The target is an addiction module component from Salegentibacter, possibly just one domain of it.

Target sequence: MSTLELKNQVIDKLENADENLLKKVQATINDHEENKIVAHTVSGKPLTIKEYRAEVFKAERDIEQGRYYTTSELKTEMEKWKR

Starting binder sequence: SIKTLNDLLDYIMEVLEEFEDKEDGEIVYLRITLLRNGEIVSPVTVAVLMSKKGAEIFGEWAQEAIKEYKENNADDDDDDELIINIVFPLSKLQ

Modelled complex:
Amino acid sequence: MSTLELKNQVIDKLENADENLLKKVQATINDHEENKIVAHTVSGKPLTIKEYRAEVFKAERDIEQGRYYTTSELKTEMEKWKR
Amino acid sequence: SIKTLNDLLDYIMEVLEEFEDKEDGEIVYLRITLLRNGEIVSPVTVAVLMSKKGAEIFGEWAQEAIKEYKENNADDDDDDELIINIVFPLSKLQ
């Protein structure tokens, strides 16, 4: 069965679906989308959309609270990490 | 060649400074984490001005450097891991 044939069959079955069925389908689709890999870290670690959004939120909270480094400040901080 | 953590950190800073674009860049966030013995040592958020293309090239060059570091330290003699996330402000998503 082709992907297009499968898609059309799903659409046809949803035409008269009740609210309960539609909510279950929506939840399934949302869960699938949230768990898709949509980015990789520089080190190559895969990230879901949920994980990427969490990283964006953390960065923006740090910015709002003044907890961030300029390039110059990062250079100084990295000297502390050296062995 | 990138053999030590110090080599890696020096290279990352060199490439970051090369692609920083104070004239025409847009704000990009980096979230940088050092893991040592499996524990987070110093998670930092960095605000840097880069073009989109500059951020992509930075990511590619940094990825190769991290890979080289890991390959040169593939046994368990070195437990340091550097994780870098390149993140864009939410205003671009709204």

Every structure and binding effect described here comes from computation, and none has been measured.

## Mutant 1: the second strand

The first mutation is Thr45→Leu. Binder Thr45 rests against target Ala59 and Asp62, hydrogen-bonds to Asp62, and pairs its backbone with target Tyr69.

Predicted affinity is far lower, so the starting binder remains the working design. The mutant cannot be placed on the target with confidence, leaving no contacts to inspect. Leucine is bulkier than threonine and has no hydroxyl, so it probably suits the space beside an aspartate poorly.

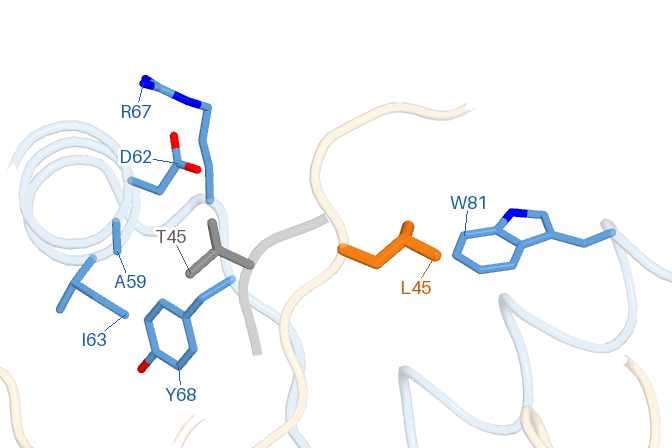
Thr45→Leu, laid onto the earlier design's pose near target Ala59, Asp62 and Tyr68, with the old side chain gray, the new one orange and target residues blue. In every panel, a dashed line is a polar contact in that particular model; the discussion ignores those that don't recur across predictions.

## Mutant 2: around target Val42

In Gln63→Ile + Ile86→Leu, both original binder residues touch target Val42, one from the second helix and one from the third strand.

This pair is inferior by the score. Both replacements still reach Val42, but elsewhere binder Met13, Tyr29 and Arg31 lose contact with target Thr71, Glu60 and Glu55, respectively. The new shapes may shift how the binder sits, though neither mutation can be singled out.

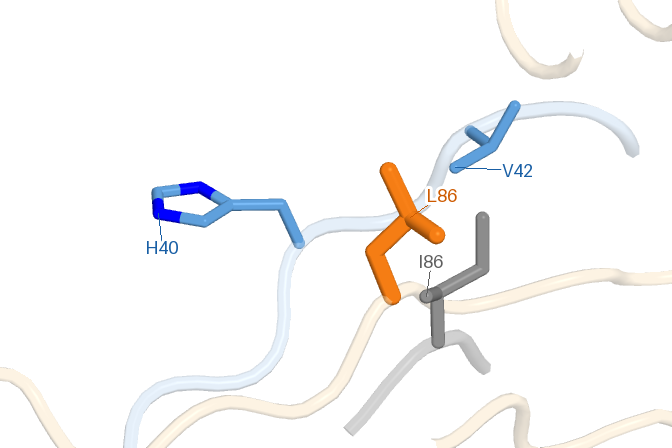
Ile86→Leu beside target His40 and Val42.

## Mutant 3: the loop after the third strand

Phe88→Ala removes the ring from a binder residue that hydrogen-bonds to target Tyr52 through its backbone.

The change is expected to reduce affinity. That bond survives and binder Leu90 picks up target Arg53, but binder Tyr29 and Arg31 lose some packing on the target helix spanning Glu55 to Glu60. The ring may therefore matter indirectly, by supporting the binder's own structure.

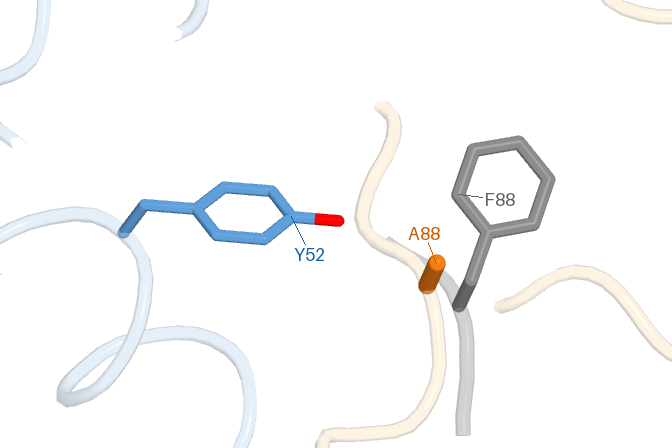
Phe88→Ala with target Tyr52.

## Mutant 4: position 47

Ala47→Leu enlarges a side chain on the binder's second strand. The alanine touches target Tyr68 and forms a backbone hydrogen bond with target Tyr69.

The mutant is superior by the score and becomes the working design. Leu47 keeps both interactions and also reaches target Ile63, although binder Ile32 loses contact with target Met78. Leucine probably fills a hydrophobic space between Ile63 and Tyr68 that a methyl group cannot, without disturbing the backbone pairing.

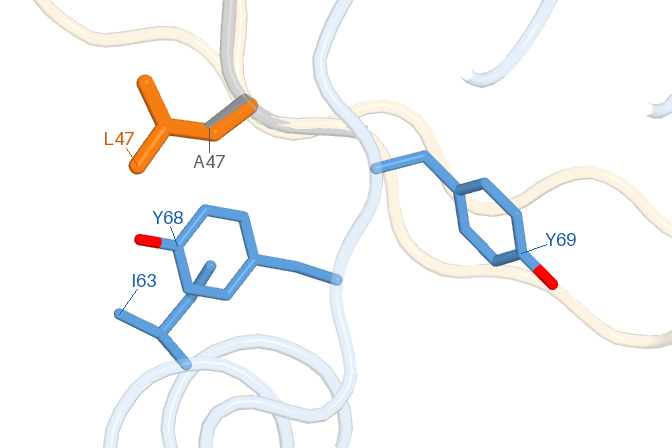
Ala47→Leu among target Ile63, Tyr68 and Tyr69.

## Mutant 5: the third strand

Next comes Ile83→Ser + Ile84→Phe. Binder Ile83 has no consistent target contact, while Ile84 both packs against target Val42 and hydrogen-bonds to it, backbone to backbone.

Predicted affinity falls. Phe84 retains both interactions, Ser83 only grazes target Ser43, and contacts elsewhere are both gained and lost, so the interface offers little explanation. Isoleucine favors strands, and removing two may weaken the binder's sheet.

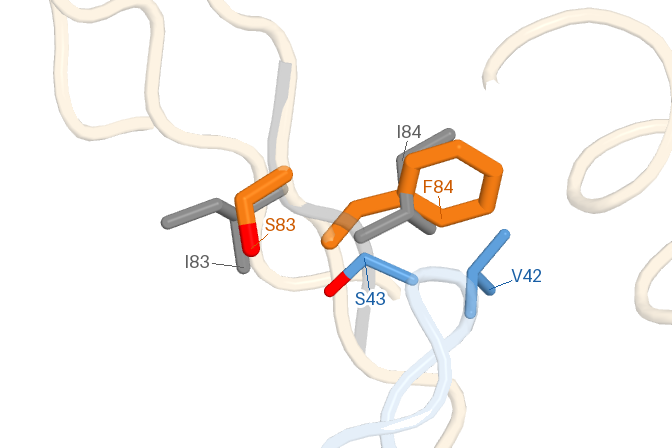
Ile83→Ser + Ile84→Phe beside target Val42 and Ser43.

## Mutant 6: the start of the first helix

Asn6→Ile replaces a binder residue that leans on target Lys82 and hydrogen-bonds to the backbone of target Arg83.

By the score, this mutant is inferior. Ile6 touches target Trp81 and Lys82 but cannot make the hydrogen bond, and neighboring binder Leu9 loses both of those residues. The asparagine amide likely helps hold the target's tail in a way that extra hydrocarbon does not replace.

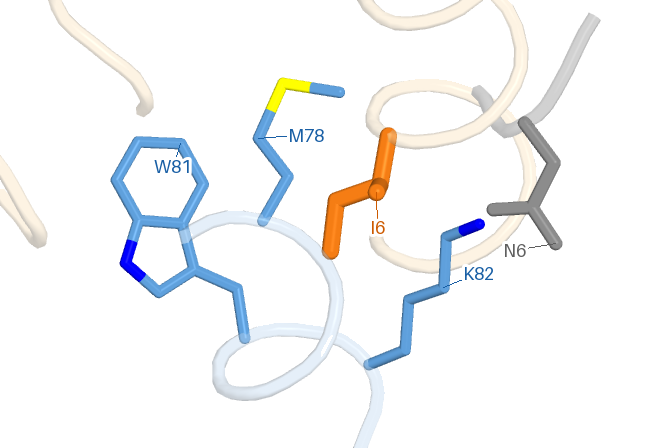
Asn6→Ile near target Met78, Trp81 and Lys82, with the old binder laid onto the new pose.

## Mutant 7: position 44

Val44→Ile adds one carbon to a binder side chain lying against target Tyr69 and Trp81.

Predicted affinity is essentially unchanged, and the working design keeps valine. Isoleucine touches the same two rings, suggesting that either branched hydrophobic residue serves here.

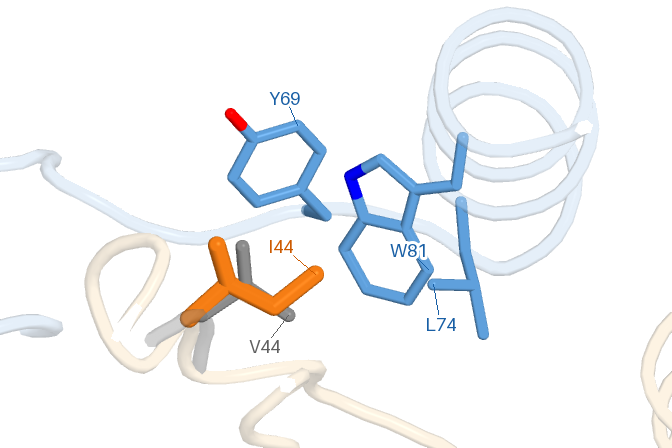
Val44→Ile with target Tyr69, Leu74 and Trp81.

## Mutant 8: two strands

This mutant carries Ser42→Glu + Val44→Ile + Thr45→Ile + Leu82→Ile. Binder Ser42 and Val44 contact target Trp81, which Leu82 just brushes, and Val44 also meets target Tyr69. Thr45 has its earlier partners plus target Tyr68.

Together the mutations are expected to reduce affinity. Ile44 adds target Leu74 and Glu77, and Ile82 settles against Trp81 as Glu42 draws away. Ile45 keeps the backbone pairing but loses target Ala59 and Asp62, including the hydrogen bond. Since Val44→Ile alone is neutral and Thr45→Leu is unfavorable, the missing hydroxyl is a plausible, unproven cause.

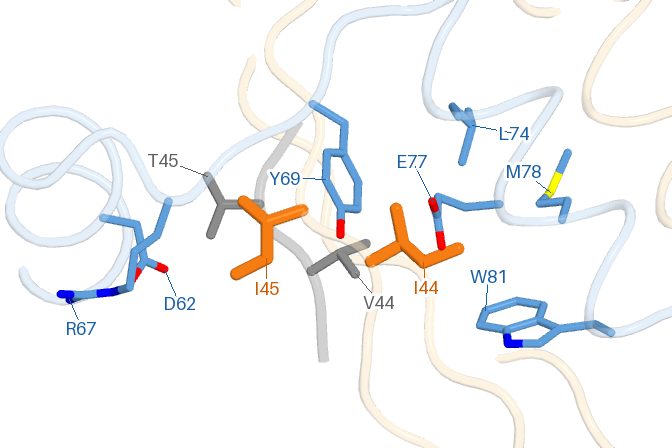
Val44→Ile + Thr45→Ile near target Asp62, Tyr69, Leu74 and Trp81.

## Mutant 9: both helices and a strand

The mutations are Met13→Ile + Ser42→Glu + Gln63→Lys + Lys70→Glu. Binder Met13 lies against target Thr71, Leu74, Lys75 and Met78. Ser42 touches target Trp81, Gln63 touches target Val42, and Lys70 skims target Ser43.

Predicted affinity is higher, and all four enter the working design. Ile13 keeps every partner except Thr71, Lys63 stays on Val42, and neither new glutamate makes a lasting contact. Elsewhere, binder Glu81 gains a salt bridge to target Lys45 and binder Ile83 meets target Thr41, while binder Glu17 loses its bridge to target Lys75. A better-seated third strand may explain the gain, but no single mutation can claim it.

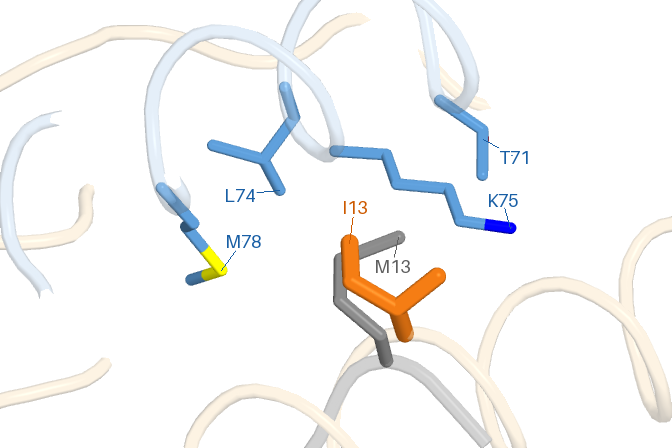
Met13→Ile with target Thr71, Leu74, Lys75 and Met78.

## Mutant 10: the sheet and a loop

Ile32→Arg + Leu34→Lys + Leu47→Val + Phe88→Ala alters four binder contacts. Ile32 and Leu34 cover target Trp81, with Ile32 again touching target Met78. Leu47 meets target Ile63 and Tyr68, and the Phe88 backbone bonds to target Tyr52.

The mutant is far inferior by the score, and no reliable bound structure emerges. Burying two positive charges at the hydrophobic Met78 and Trp81 patch is probably costly. However, Phe88→Ala is already unfavorable alone, and valine shortens the reach of position 47.

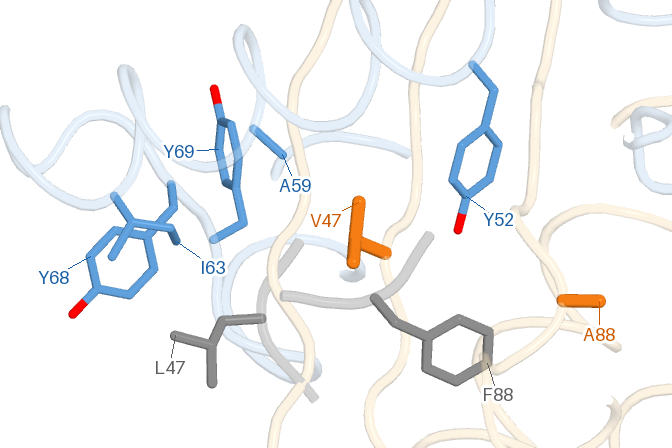
Leu47→Val + Phe88→Ala, laid onto the earlier design's pose near target Tyr52, Ile63 and Tyr68.

## Mutant 11: position 45 again

Thr45→Leu is now made in the current working design, where the threonine touches target Ala59, Asp62 and Tyr68 and hydrogen-bonds to Asp62.

Predicted affinity is again lower, though less drastically. This time the complex can be modelled: Leu45 packs against target Ala59, Ile63 and Tyr68 and keeps its backbone pairing, but loses Asp62. The salt bridge from binder Glu81 to target Lys45 also disappears. New hydrophobic contact apparently does not repay the loss of a well-placed hydroxyl.

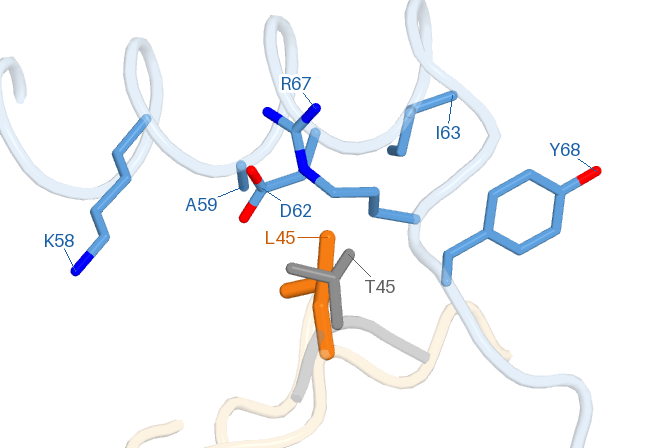
Thr45→Leu among target Ala59, Asp62, Ile63 and Tyr68.

## Mutant 12: the first helix and the sheet

Here the set is Asn6→Glu + Leu16→Asp + Ile32→Lys + Leu47→Tyr. Binder Asn6 holds the target's tail and Leu16 rests on target Thr71. Ile32 contacts target Met78 and Trp81, and Leu47 contacts target Ile63 and Tyr68.

This combination is expected to reduce affinity sharply, and its position on the target is uncertain. Two hydrophobic contacts become charged, the amide at position 6 is gone, and tyrosine may crowd position 47. Any of these could contribute, although a positive charge at position 32 is shared with mutant 10.

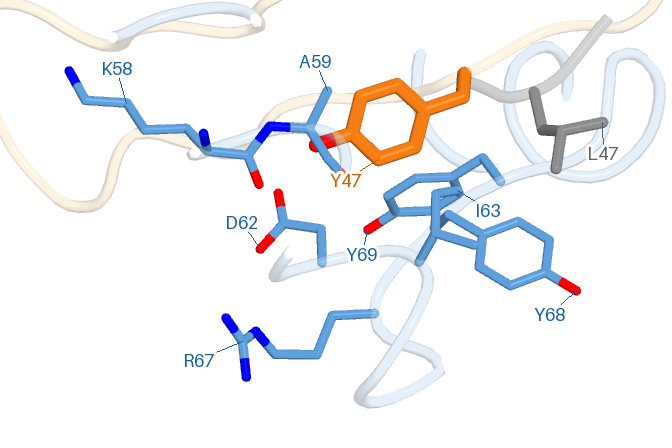
Leu47→Tyr, laid onto the earlier design's pose near target Ile63, Tyr68 and Tyr69.

## Mutant 13: the first helix and third strand

In Leu5→Ile + Asn6→Tyr + Ile13→Glu + Asn85→Gln, binder Leu5 only brushes target Trp81, and Asn6 bonds to the backbone of target Arg83. Ile13 packs against target Leu74, Lys75 and Met78, and Asn85 hydrogen-bonds to target Glu55.

The result is inferior by the score. Glu13 forms a salt bridge with Lys75, but gives up Leu74 and Met78 and sits near the like charge of target Glu79. Tyr6 and Gln85 touch the target without their predecessors' hydrogen bonds, and Ile5 has no stable contact. These losses together probably outweigh the added ion pairing.

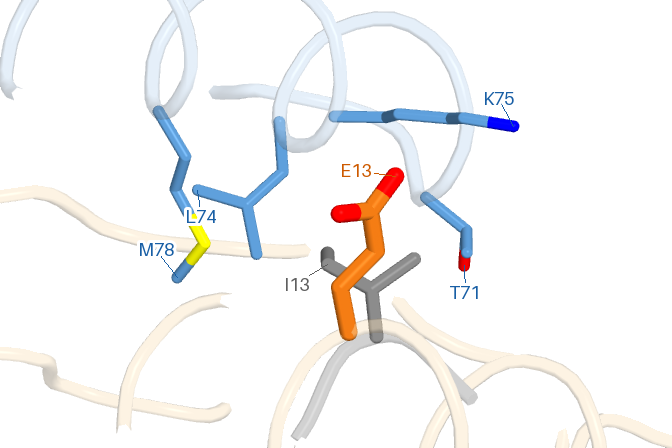
Ile13→Glu with target Thr71, Leu74, Lys75 and Met78.

## Mutant 14: positions 43 and 88

Pro43→Asp + Phe88→Tyr changes a binder proline with no regular target contact and the phenylalanine whose backbone bonds to target Tyr52.

The pair is expected to enhance affinity and is carried into the working design. Direct contacts explain little: Asp43 grazes target Lys58, and Tyr88 only skims target Tyr52 and Val56, without the backbone bond. However, binder Glu42 now hydrogen-bonds to target Trp81, and binder Arg31 and Lys63 gain packing on target Glu55 and Ser43. Removing proline may relax the strand, while tyrosine preserves a ring at 88; their contributions cannot be separated.

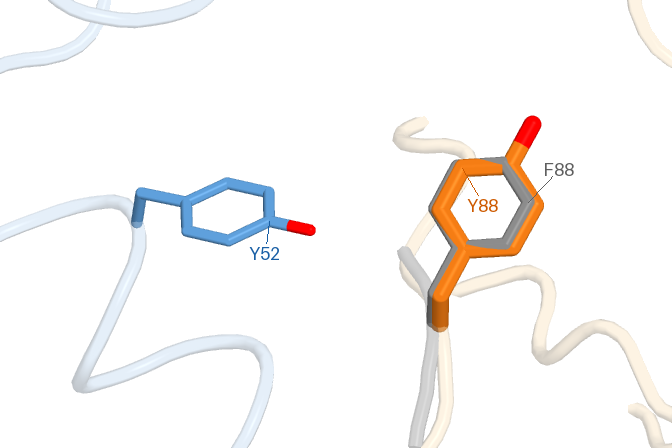
Phe88→Tyr beside target Tyr52.

## Mutant 15: the first strand

Arg31→Lys + Leu34→Ala shortens two binder side chains. Arg31 lies along target Glu55, Lys58 and Ala59 and forms salt bridges with both Glu55 and Asp62. Leu34 rests on target Trp81.

Predicted affinity drops. Lys31 keeps only Ala59 and the Asp62 bridge. Ala34 still touches Trp81, but binder Arg36 loses its hydrogen bond to that residue's backbone. Arginine's broad guanidinium group probably spans two carboxylates better than lysine's amine, and alanine may also cover the tryptophan less well.

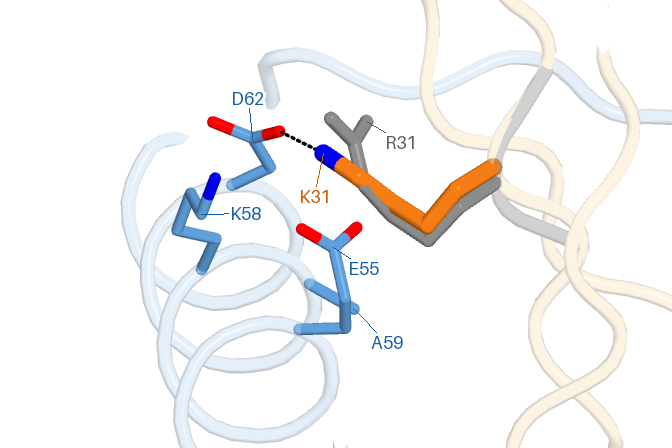
Arg31→Lys with target Glu55, Lys58, Ala59 and Asp62.

## Mutant 16: two acidic residues

Asp78→Val + Glu81→Arg replaces two binder residues that form salt bridges, to target Arg83 and Lys45, respectively.

By the score the mutant is comparable, and the working design stays as it is. Neither replacement holds a target contact. These bridges are probably exposed to water and worth little, which also cautions against crediting the Glu81 bridge for mutant 9.

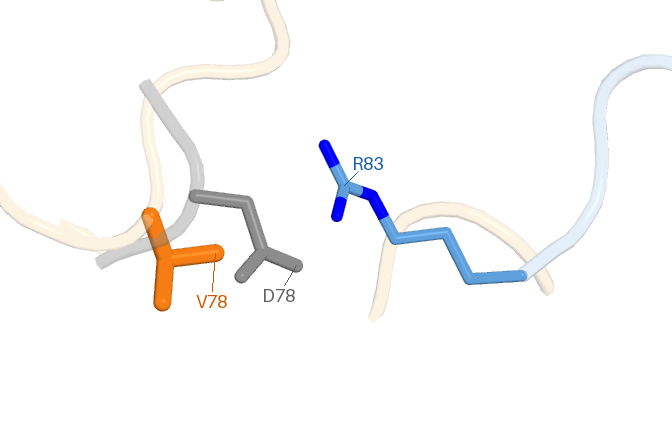
Asp78→Val near target Arg83.

## Mutant 17: position 5

Leu5→Ile, now made alone, changes a binder residue in only glancing contact with target Trp81.

Predicted affinity hardly moves, so leucine stays. Ile5 grazes target Arg83 instead. The position appears peripheral, suggesting that the other mutations account for the decline in mutant 13.

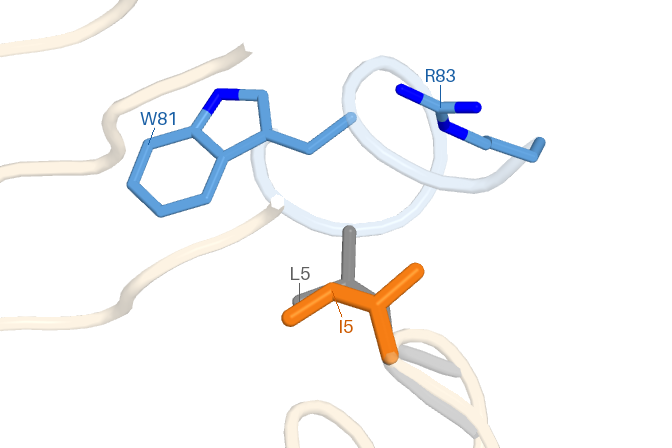
Leu5→Ile near target Trp81 and Arg83.

## The resulting design

The best design overall is mutant 14, which carries Met13→Ile + Ser42→Glu + Pro43→Asp + Ala47→Leu + Gln63→Lys + Lys70→Glu + Phe88→Tyr. Its predicted affinity is far higher than the starting binder's, and its interface is modelled with confidence.

Final binder sequence: SIKTLNDLLDYIIEVLEEFEDKEDGEIVYLRITLLRNGEIVEDVTVLVLMSKKGAEIFGEWAKEAIKEYEENNADDDDDDELIINIVYPLSKLQ

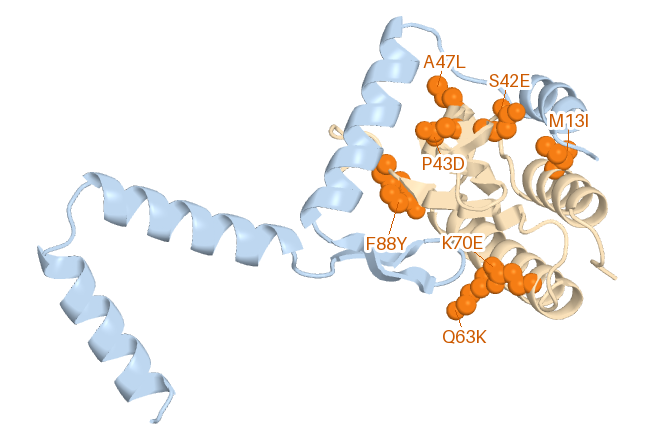
The final complex, with the target pale blue, the binder pale orange and side chains that differ from the start as orange spheres.

## What the target wants

The predictions favor a binder that pairs its backbone with target Tyr69, through positions 45 and 47, and with target Val42, through position 84. Position 45 prefers threonine, whose hydroxyl reaches target Asp62. Leucine at 47, against target Ile63 and Tyr68, is the one gain traceable to a single mutation.

The modelled interface covers target Leu74, Met78 and Trp81 with hydrophobic binder residues at 9, 13, 32, 34, 44 and 46, with valine or isoleucine acceptable at 44. The favored polar partners are binder Asn6 for the target's tail and, on less direct evidence, binder Arg31 for target Glu55 and Asp62. An aromatic ring at 88 appears useful despite little direct contact.

The predictions argue against trading the hydrogen bonds at 6 and 45 for hydrophobic bulk, or trimming 88 to alanine. Charges at 13, 16, 32 and 34 also look unfavorable, though they appear only in combinations. Position 5 and the salt bridges from binder positions 78 and 81 seem to leave room for change.